# Mutating a minibinder against a DUF905 domain-containing protein

The starting design is a 90-residue minibinder that rests its strands and neighboring loops against a loop-rich surface of a DUF905 domain-containing protein from Enterobacterales. All structures and binding effects here are computed, and none has been checked experimentally.

Target sequence: MHTEPALSLPDGPFTRHQATSLTELYKNVAIEDDQGTHFRLVVRYNGTMVWRAWNFEPEAGRLLNCYITSYGIRKP

Starting design: MEKLLKLLEKLGVKRVKFYPNPEEEGSTIVAFYDENNEVVAILDAKDDDASLAIFEGDDDSSPEVKELFEKHKDEIKKLAIEALKEKGLI

Backbone model:
């Protein structure tokens, strides 16, 4: 049966729905600088930003996926 | 387009890039980058309408740059809409 691919973004630009799915799974992944139709998804570790990207940038999802894989802390 | 670039150089913008807005079909994002590849402003444009958001990143580095963008924001919007229409992007 289908599993939701909530653990990954498309390699390029991504939507709020896709970003929100990740913020619900990882306690250290958050939407910031939200202006409605554009926003940043940010990965923090031990209080320090390790990566961030705007939802409209090329390769945004690919690089975020890498940092989430490396630093993401799943919610209980 | 040349008028927009001249104004933007005064504001410290080194690159302007256009992206399709992944949230809204027919909307174009215009991102204004400084020489460090940090986004200092974003314009979201569709049809004849635009909204401009000015960012300093997470660093609170220069209120003077933010003030200059606010001072010229209407001119930036007008010129950006003209440039996007010339390119057929809106």
């Amino acid at each position: 049966m289908h599993t939701e691919p909530a653990l990954s973004l498309p390699d390029g630009p991504f939507t709020r729905h896709q970003a929100t799915s990740l913020t619900e799974l990882y306690k250290n992944v958050a939407i910031e600088d939200d202006q409605g139709t554009h926003f940043r998804l940010v990965v923090r570790y031990n209080g320090t930003m390790v990566w961030r990207a705007w939802n409209f940038e090329p390769e945004a999802g690919r690089l975020l996926n890498c940092y989430i894989t490396s630093y993401g802390i799943r919610k209980p | 387009m040349e008028k927009l670039l001249k104004l933007l150089e005064k504001l410290g913008v080194k690159r302007v890039k256009f992206y399709p807005n992944p949230e809204e079909e027919g909307s174009t994002i215009v991102a204004f980058y400084d020489e460090n590849n940090e986004v200092v402003a974003i314009l979201d444009a569709k049809d004849d309408d635009a909204s401009l958001a000015i960012f300093e990143g997470d660093d609170d580095s220069s209120p003077e740059v933010k003030e200059l963008f606010e001072k010229h924001k209407d001119e930036i919007k007008k010129l950006a809409i003209e440039a996007l229409k010339e390119k057929g992007l809106i």

Binder residues Y19, P22, I29, A31 and I42 gather around target F56, while binder V39, I42 and F55 lie against target W54. Binder E23 reaches the backbone of target R16, and binder Y33 and D44 hydrogen-bond to target E57 and T37, respectively. Binder E38 and D58 form salt bridges with target R52, although D58 also sits near the like-charged target D33.

## F55->Y

F55->Y, in a binder loop, is predicted to improve binding. The ring still lies against target D33 and W54, and the added hydroxyl hydrogen-bonds to target H38, which probably explains the gain. Binder N21 also picks up a bond to the backbone of target T37, and binder E23 meets target F39. This mutant becomes the best design so far.

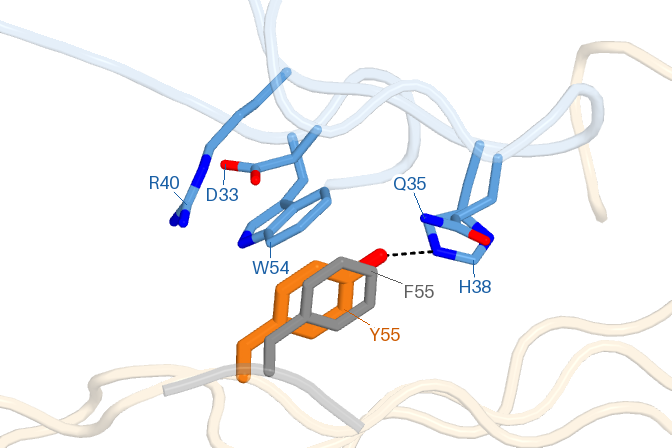
F55->Y near target D33, H38 and W54, with the old side chain in gray, the new one in orange and target residues in blue. The close-ups each come from a single predicted structure, whose polar contacts are dashed; the text follows the consensus of the predictions, so the two can differ.

## D44->E

Lengthening the acid on the binder's third strand with D44->E leaves predicted binding about the same. Aspartate already hydrogen-bonds to target T37 and H38. Glutamate adds packing and a backbone bond at H38, but binder N21 loses its bond to target T37, so the effects may cancel. D44 stays.

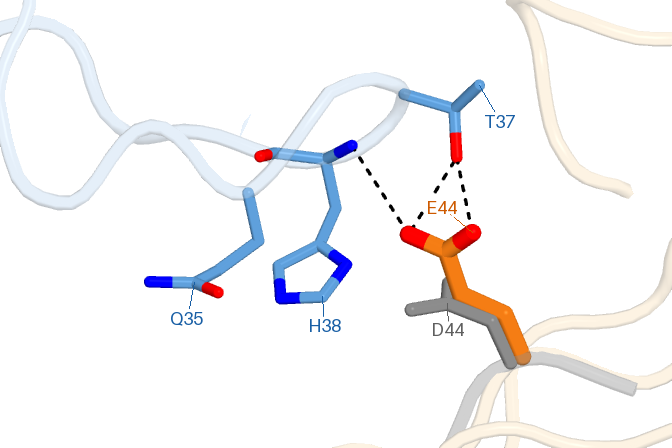
D44->E beside target Q35, T37 and H38.

## Y33->V

On the binder's second strand, Y33->V is predicted to impair binding. Tyrosine hydrogen-bonds to target E57, whereas the short, nonpolar valine makes no lasting contact. Binder A31 also leaves target F56, and binder D44 loses its bond to target T37, suggesting that the tyrosine helps seat the sheet. Y33 is retained.

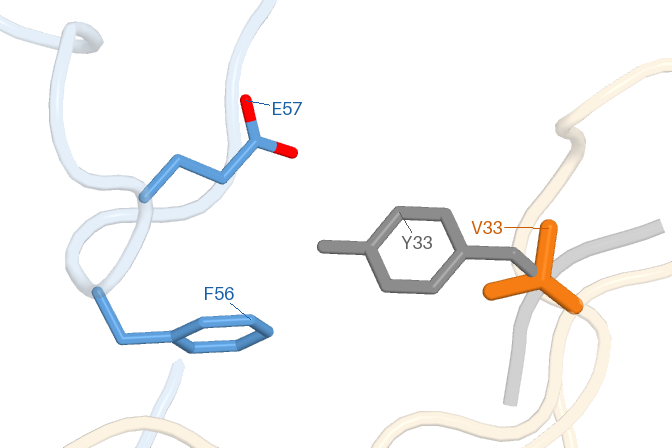
Y33->V with target F56 and E57.

## D58->E

The binder loop mutation D58->E makes little difference to predicted binding. In the best design so far, D58 no longer holds its initial salt bridge, and the longer glutamate only grazes target M49 and R52. That seems too marginal to matter, and the mutation is dropped.

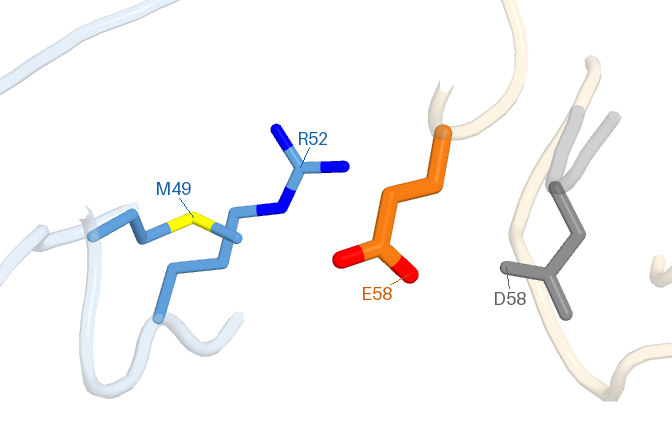
D58->E alongside target M49 and R52.

## I81->L

Predicted binding is essentially unchanged by I81->L, in the binder's second helix. Neither of these similarly sized hydrophobic side chains engages the target, and I81 remains.

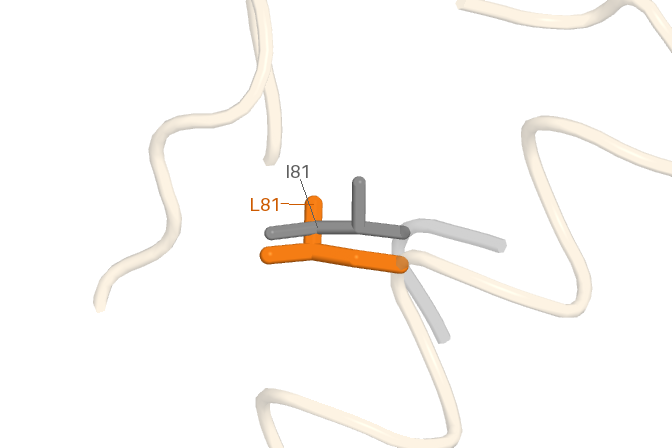
I81->L, with no target residue near enough to show.

## N21->S

Shortening a binder loop residue with N21->S is predicted to improve binding. Serine keeps asparagine's hydrogen bond to the backbone of target T37, so the differences lie elsewhere. Binder E23 gains a salt bridge with target R16, a hydrogen bond to target N55 and packing against target T37.

The smaller residue may let the loop settle more favorably. That apparently outweighs the contacts lost between binder P22 and target P13, binder E38 and target R52, and binder D44 and target H38. S21 is carried forward.

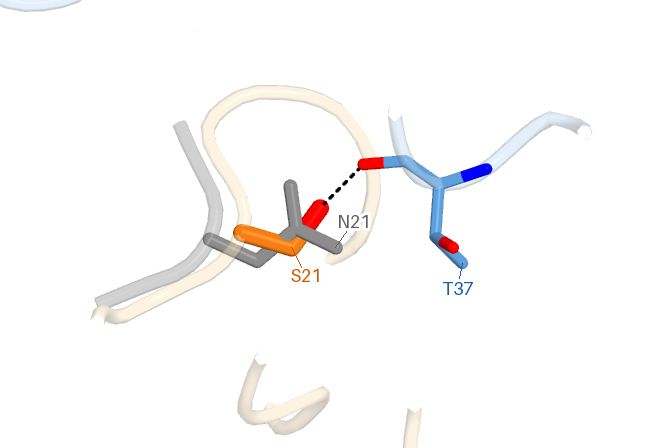
N21->S next to target T37.

## D44->E with S21 present

In this background, D44->E is predicted to impair binding. Glutamate keeps the contacts with target T37 and adds a hydrogen bond to target H38. However, binder S21 loses its backbone partner, and binder E23 loses its salt bridge to target R16 and its bond to target N55. The same mutation was neutral earlier, perhaps because the loop then had less to lose. D44 stays.

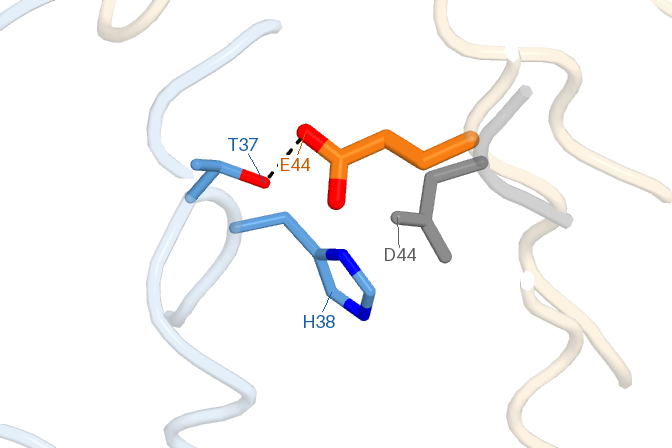
D44->E with target T37 and H38.

## L43->V

L43->V, on the binder's third strand, is predicted to improve binding. Neither residue has a persistent target contact, so the contacts don't explain the result. An effect on the flanking binder residues I42 and D44 is possible, but speculative. V43 joins the best design so far.

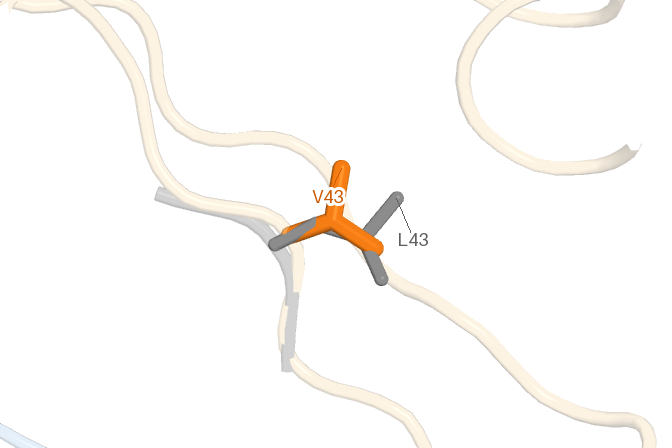
L43->V, with no target residue within drawing distance.

## D44->N

Swapping the strand's acid for an amide, D44->N, is predicted to impair binding. Asparagine still touches target T37 but no longer hydrogen-bonds to it, and binder E23 loses its bond to target N55. Together with the glutamate mutants, this suggests that both aspartate's length and its carboxylate suit the site, and it is kept.

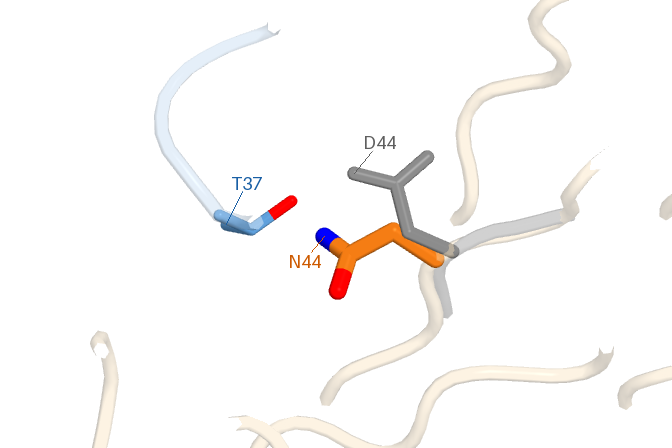
D44->N beside target T37.

## D58->S

Removing a binder loop charge with D58->S has no appreciable effect on predicted binding. Neither side chain holds on to the target, which fits the earlier tolerance of glutamate here. The mutation is not adopted.

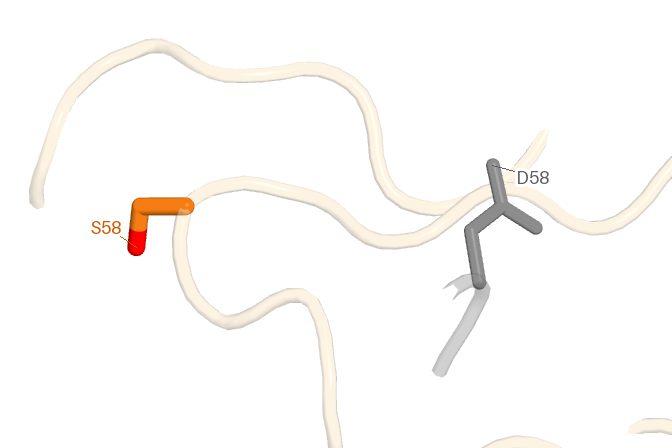
D58->S, with the old binder superimposed on the new pose and no target residue close enough to show.

## E23->G

The binder loop mutation E23->G is predicted to impair binding severely. Glutamate lies against target T15, R16, T37 and F39, engages both the backbone and the charge of R16, and hydrogen-bonds to target N55. Glycine retains none of this, and binder I29 also comes away from target T37 and H38. E23 looks like an anchor and stays.

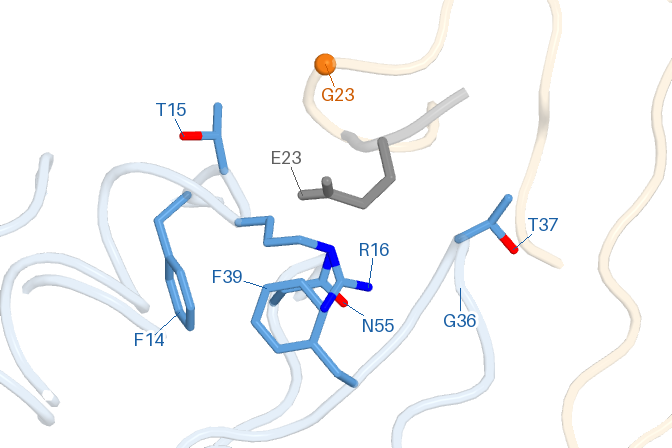
E23->G among target T15, R16, T37, F39 and N55.

## S21->R

With S21->R, predicted binding is sharply impaired. Arginine rests against target T37 without serine's bond to its backbone. Binder P22 parts from target N55, and binder E23 loses its packing and salt bridge with target R16. The long, positive side chain probably displaces the loop, and S21 is kept.

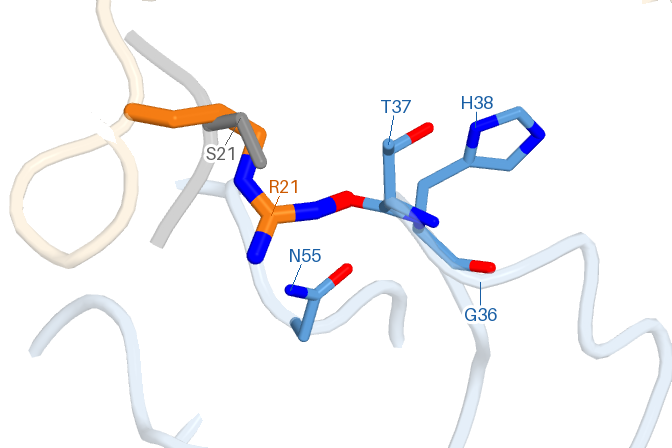
S21->R near target G36, T37, H38 and N55.

## Y55->R

Y55->R is predicted to impair binding. Arginine still lies on target W54, but gives up tyrosine's contacts with target D33 and H38 and brings a positive charge close to target R40 and R52. Binder S21 and E23 lose polar contacts too. A new salt bridge from binder D59 to target R52 apparently cannot make up for this, so Y55 remains.

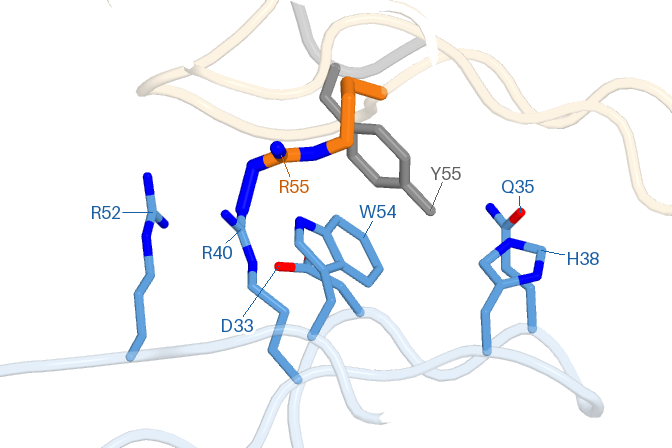
Y55->R amid target D33, H38, R40, R52 and W54.

## E23->Y

Putting a ring in the binder loop with E23->Y is predicted to impair binding greatly. Tyrosine covers the same target residues as glutamate and even keeps the bond to the backbone of target R16. Missing are the salt bridge to R16 and the bond to target N55, along with contacts from binder S21, P22 and E24. Filling the space seems insufficient without the carboxylate, and the mutant is set aside.

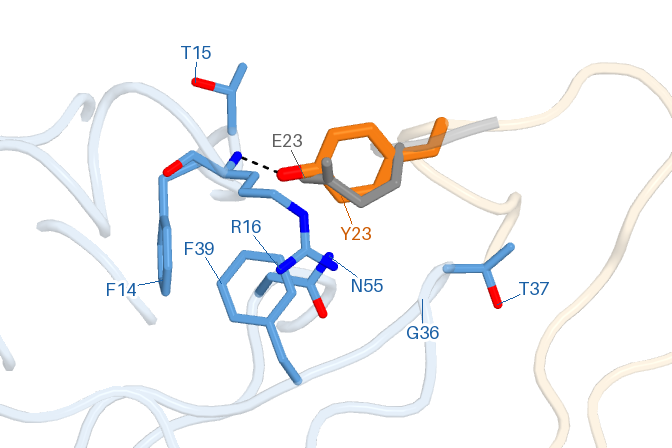
E23->Y with target T15, R16, T37, F39 and N55.

## Y55->F

The reversion Y55->F is predicted to impair binding by a wide margin. Packing against target D33 and W54 survives, but the hydrogen bond to target H38 goes with the hydroxyl. Binder S21 loses its bond to target T37, and binder E23 its salt bridge and its bond to target N55. Arginine caused the same losses, suggesting that Y55 helps hold a pose that this other loop depends on. Tyrosine stays.

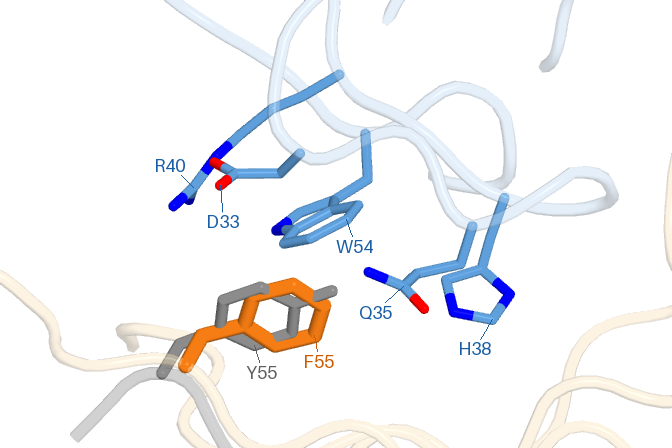
Y55->F beside target D33, H38 and W54.

## E56->P

In the binder loop next to Y55, E56->P is predicted to improve binding. Neither residue makes a stable target contact, so the contacts offer no explanation. Proline restricts the backbone and might steady the neighboring tyrosine. The mutation is carried forward.

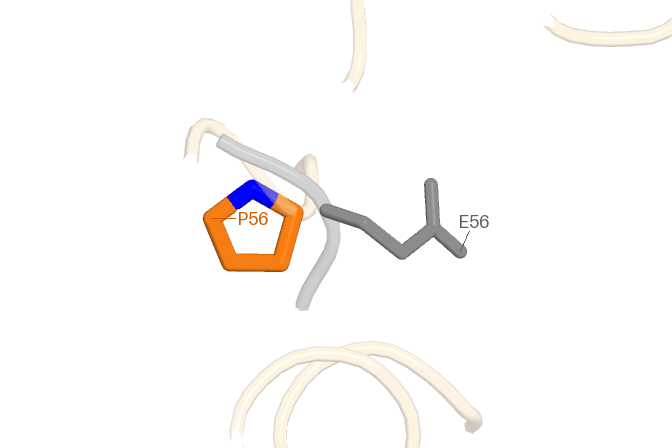
E56->P, with no target residue near enough to draw.

## S21->H

S21->H is predicted to impair binding heavily. Histidine preserves the bond to the backbone of target T37 and adds packing there, but binder E23 no longer nestles against target R16, T37 and F39. Gains elsewhere, including a salt bridge from binder D58 to target R52, do not rescue it. Serine has now outperformed asparagine, arginine and histidine, plausibly because larger residues disturb E23. The mutant is discarded.

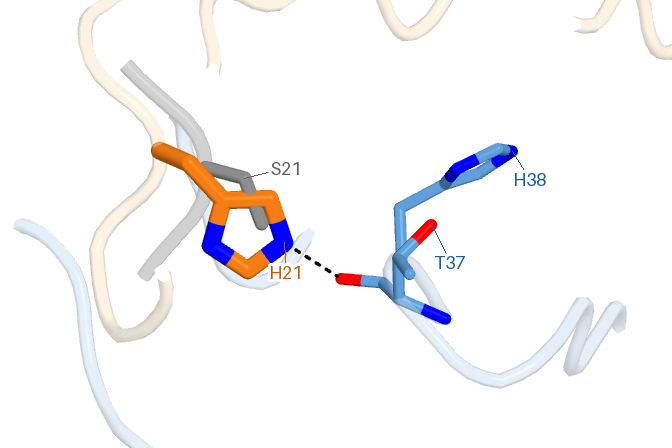
S21->H next to target T37 and H38.

## The final design

The best design overall combines N21->S, L43->V, F55->Y and E56->P. It is predicted to bind far better than the starting design, and its interface is modeled with confidence.

Final sequence: MEKLLKLLEKLGVKRVKFYPSPEEEGSTIVAFYDENNEVVAIVDAKDDDASLAIYPGDDDSSPEVKELFEKHKDEIKKLAIEALKEKGLI

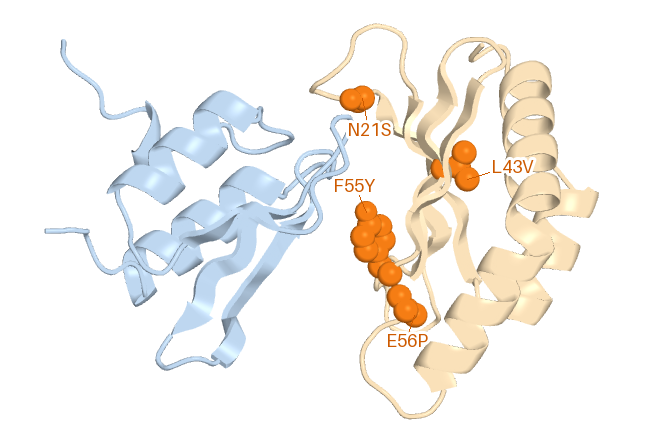
The final complex, with the target in pale blue, the binder in pale orange and side chains that differ from the start as orange spheres.

## What this target wants from a binder

The predictions favor a hydrophobic center surrounded by well-placed polar groups. Binder Y19, P22, I29, A31, V39 and I42 cover the patch formed by target W54 and F56, although none of them was mutated.

Around that center, the favored binder residues are glutamate at 23 for target R16 and N55, a small hydrogen-bonding serine at 21 and an aspartate at 44 for target T37, and tyrosines at 33 and 55 for target E57 and H38. Valine at binder position 43 and proline at 56 help without steady target contact, while the changes tried at 58 and 81 matter little.

The predictions argue against bulk at binder position 21, losing the acid at 23, lengthening or neutralizing the one at 44, and giving up either tyrosine's hydrogen bond. A positive charge at binder position 55, close to target R40 and R52, is also disfavored.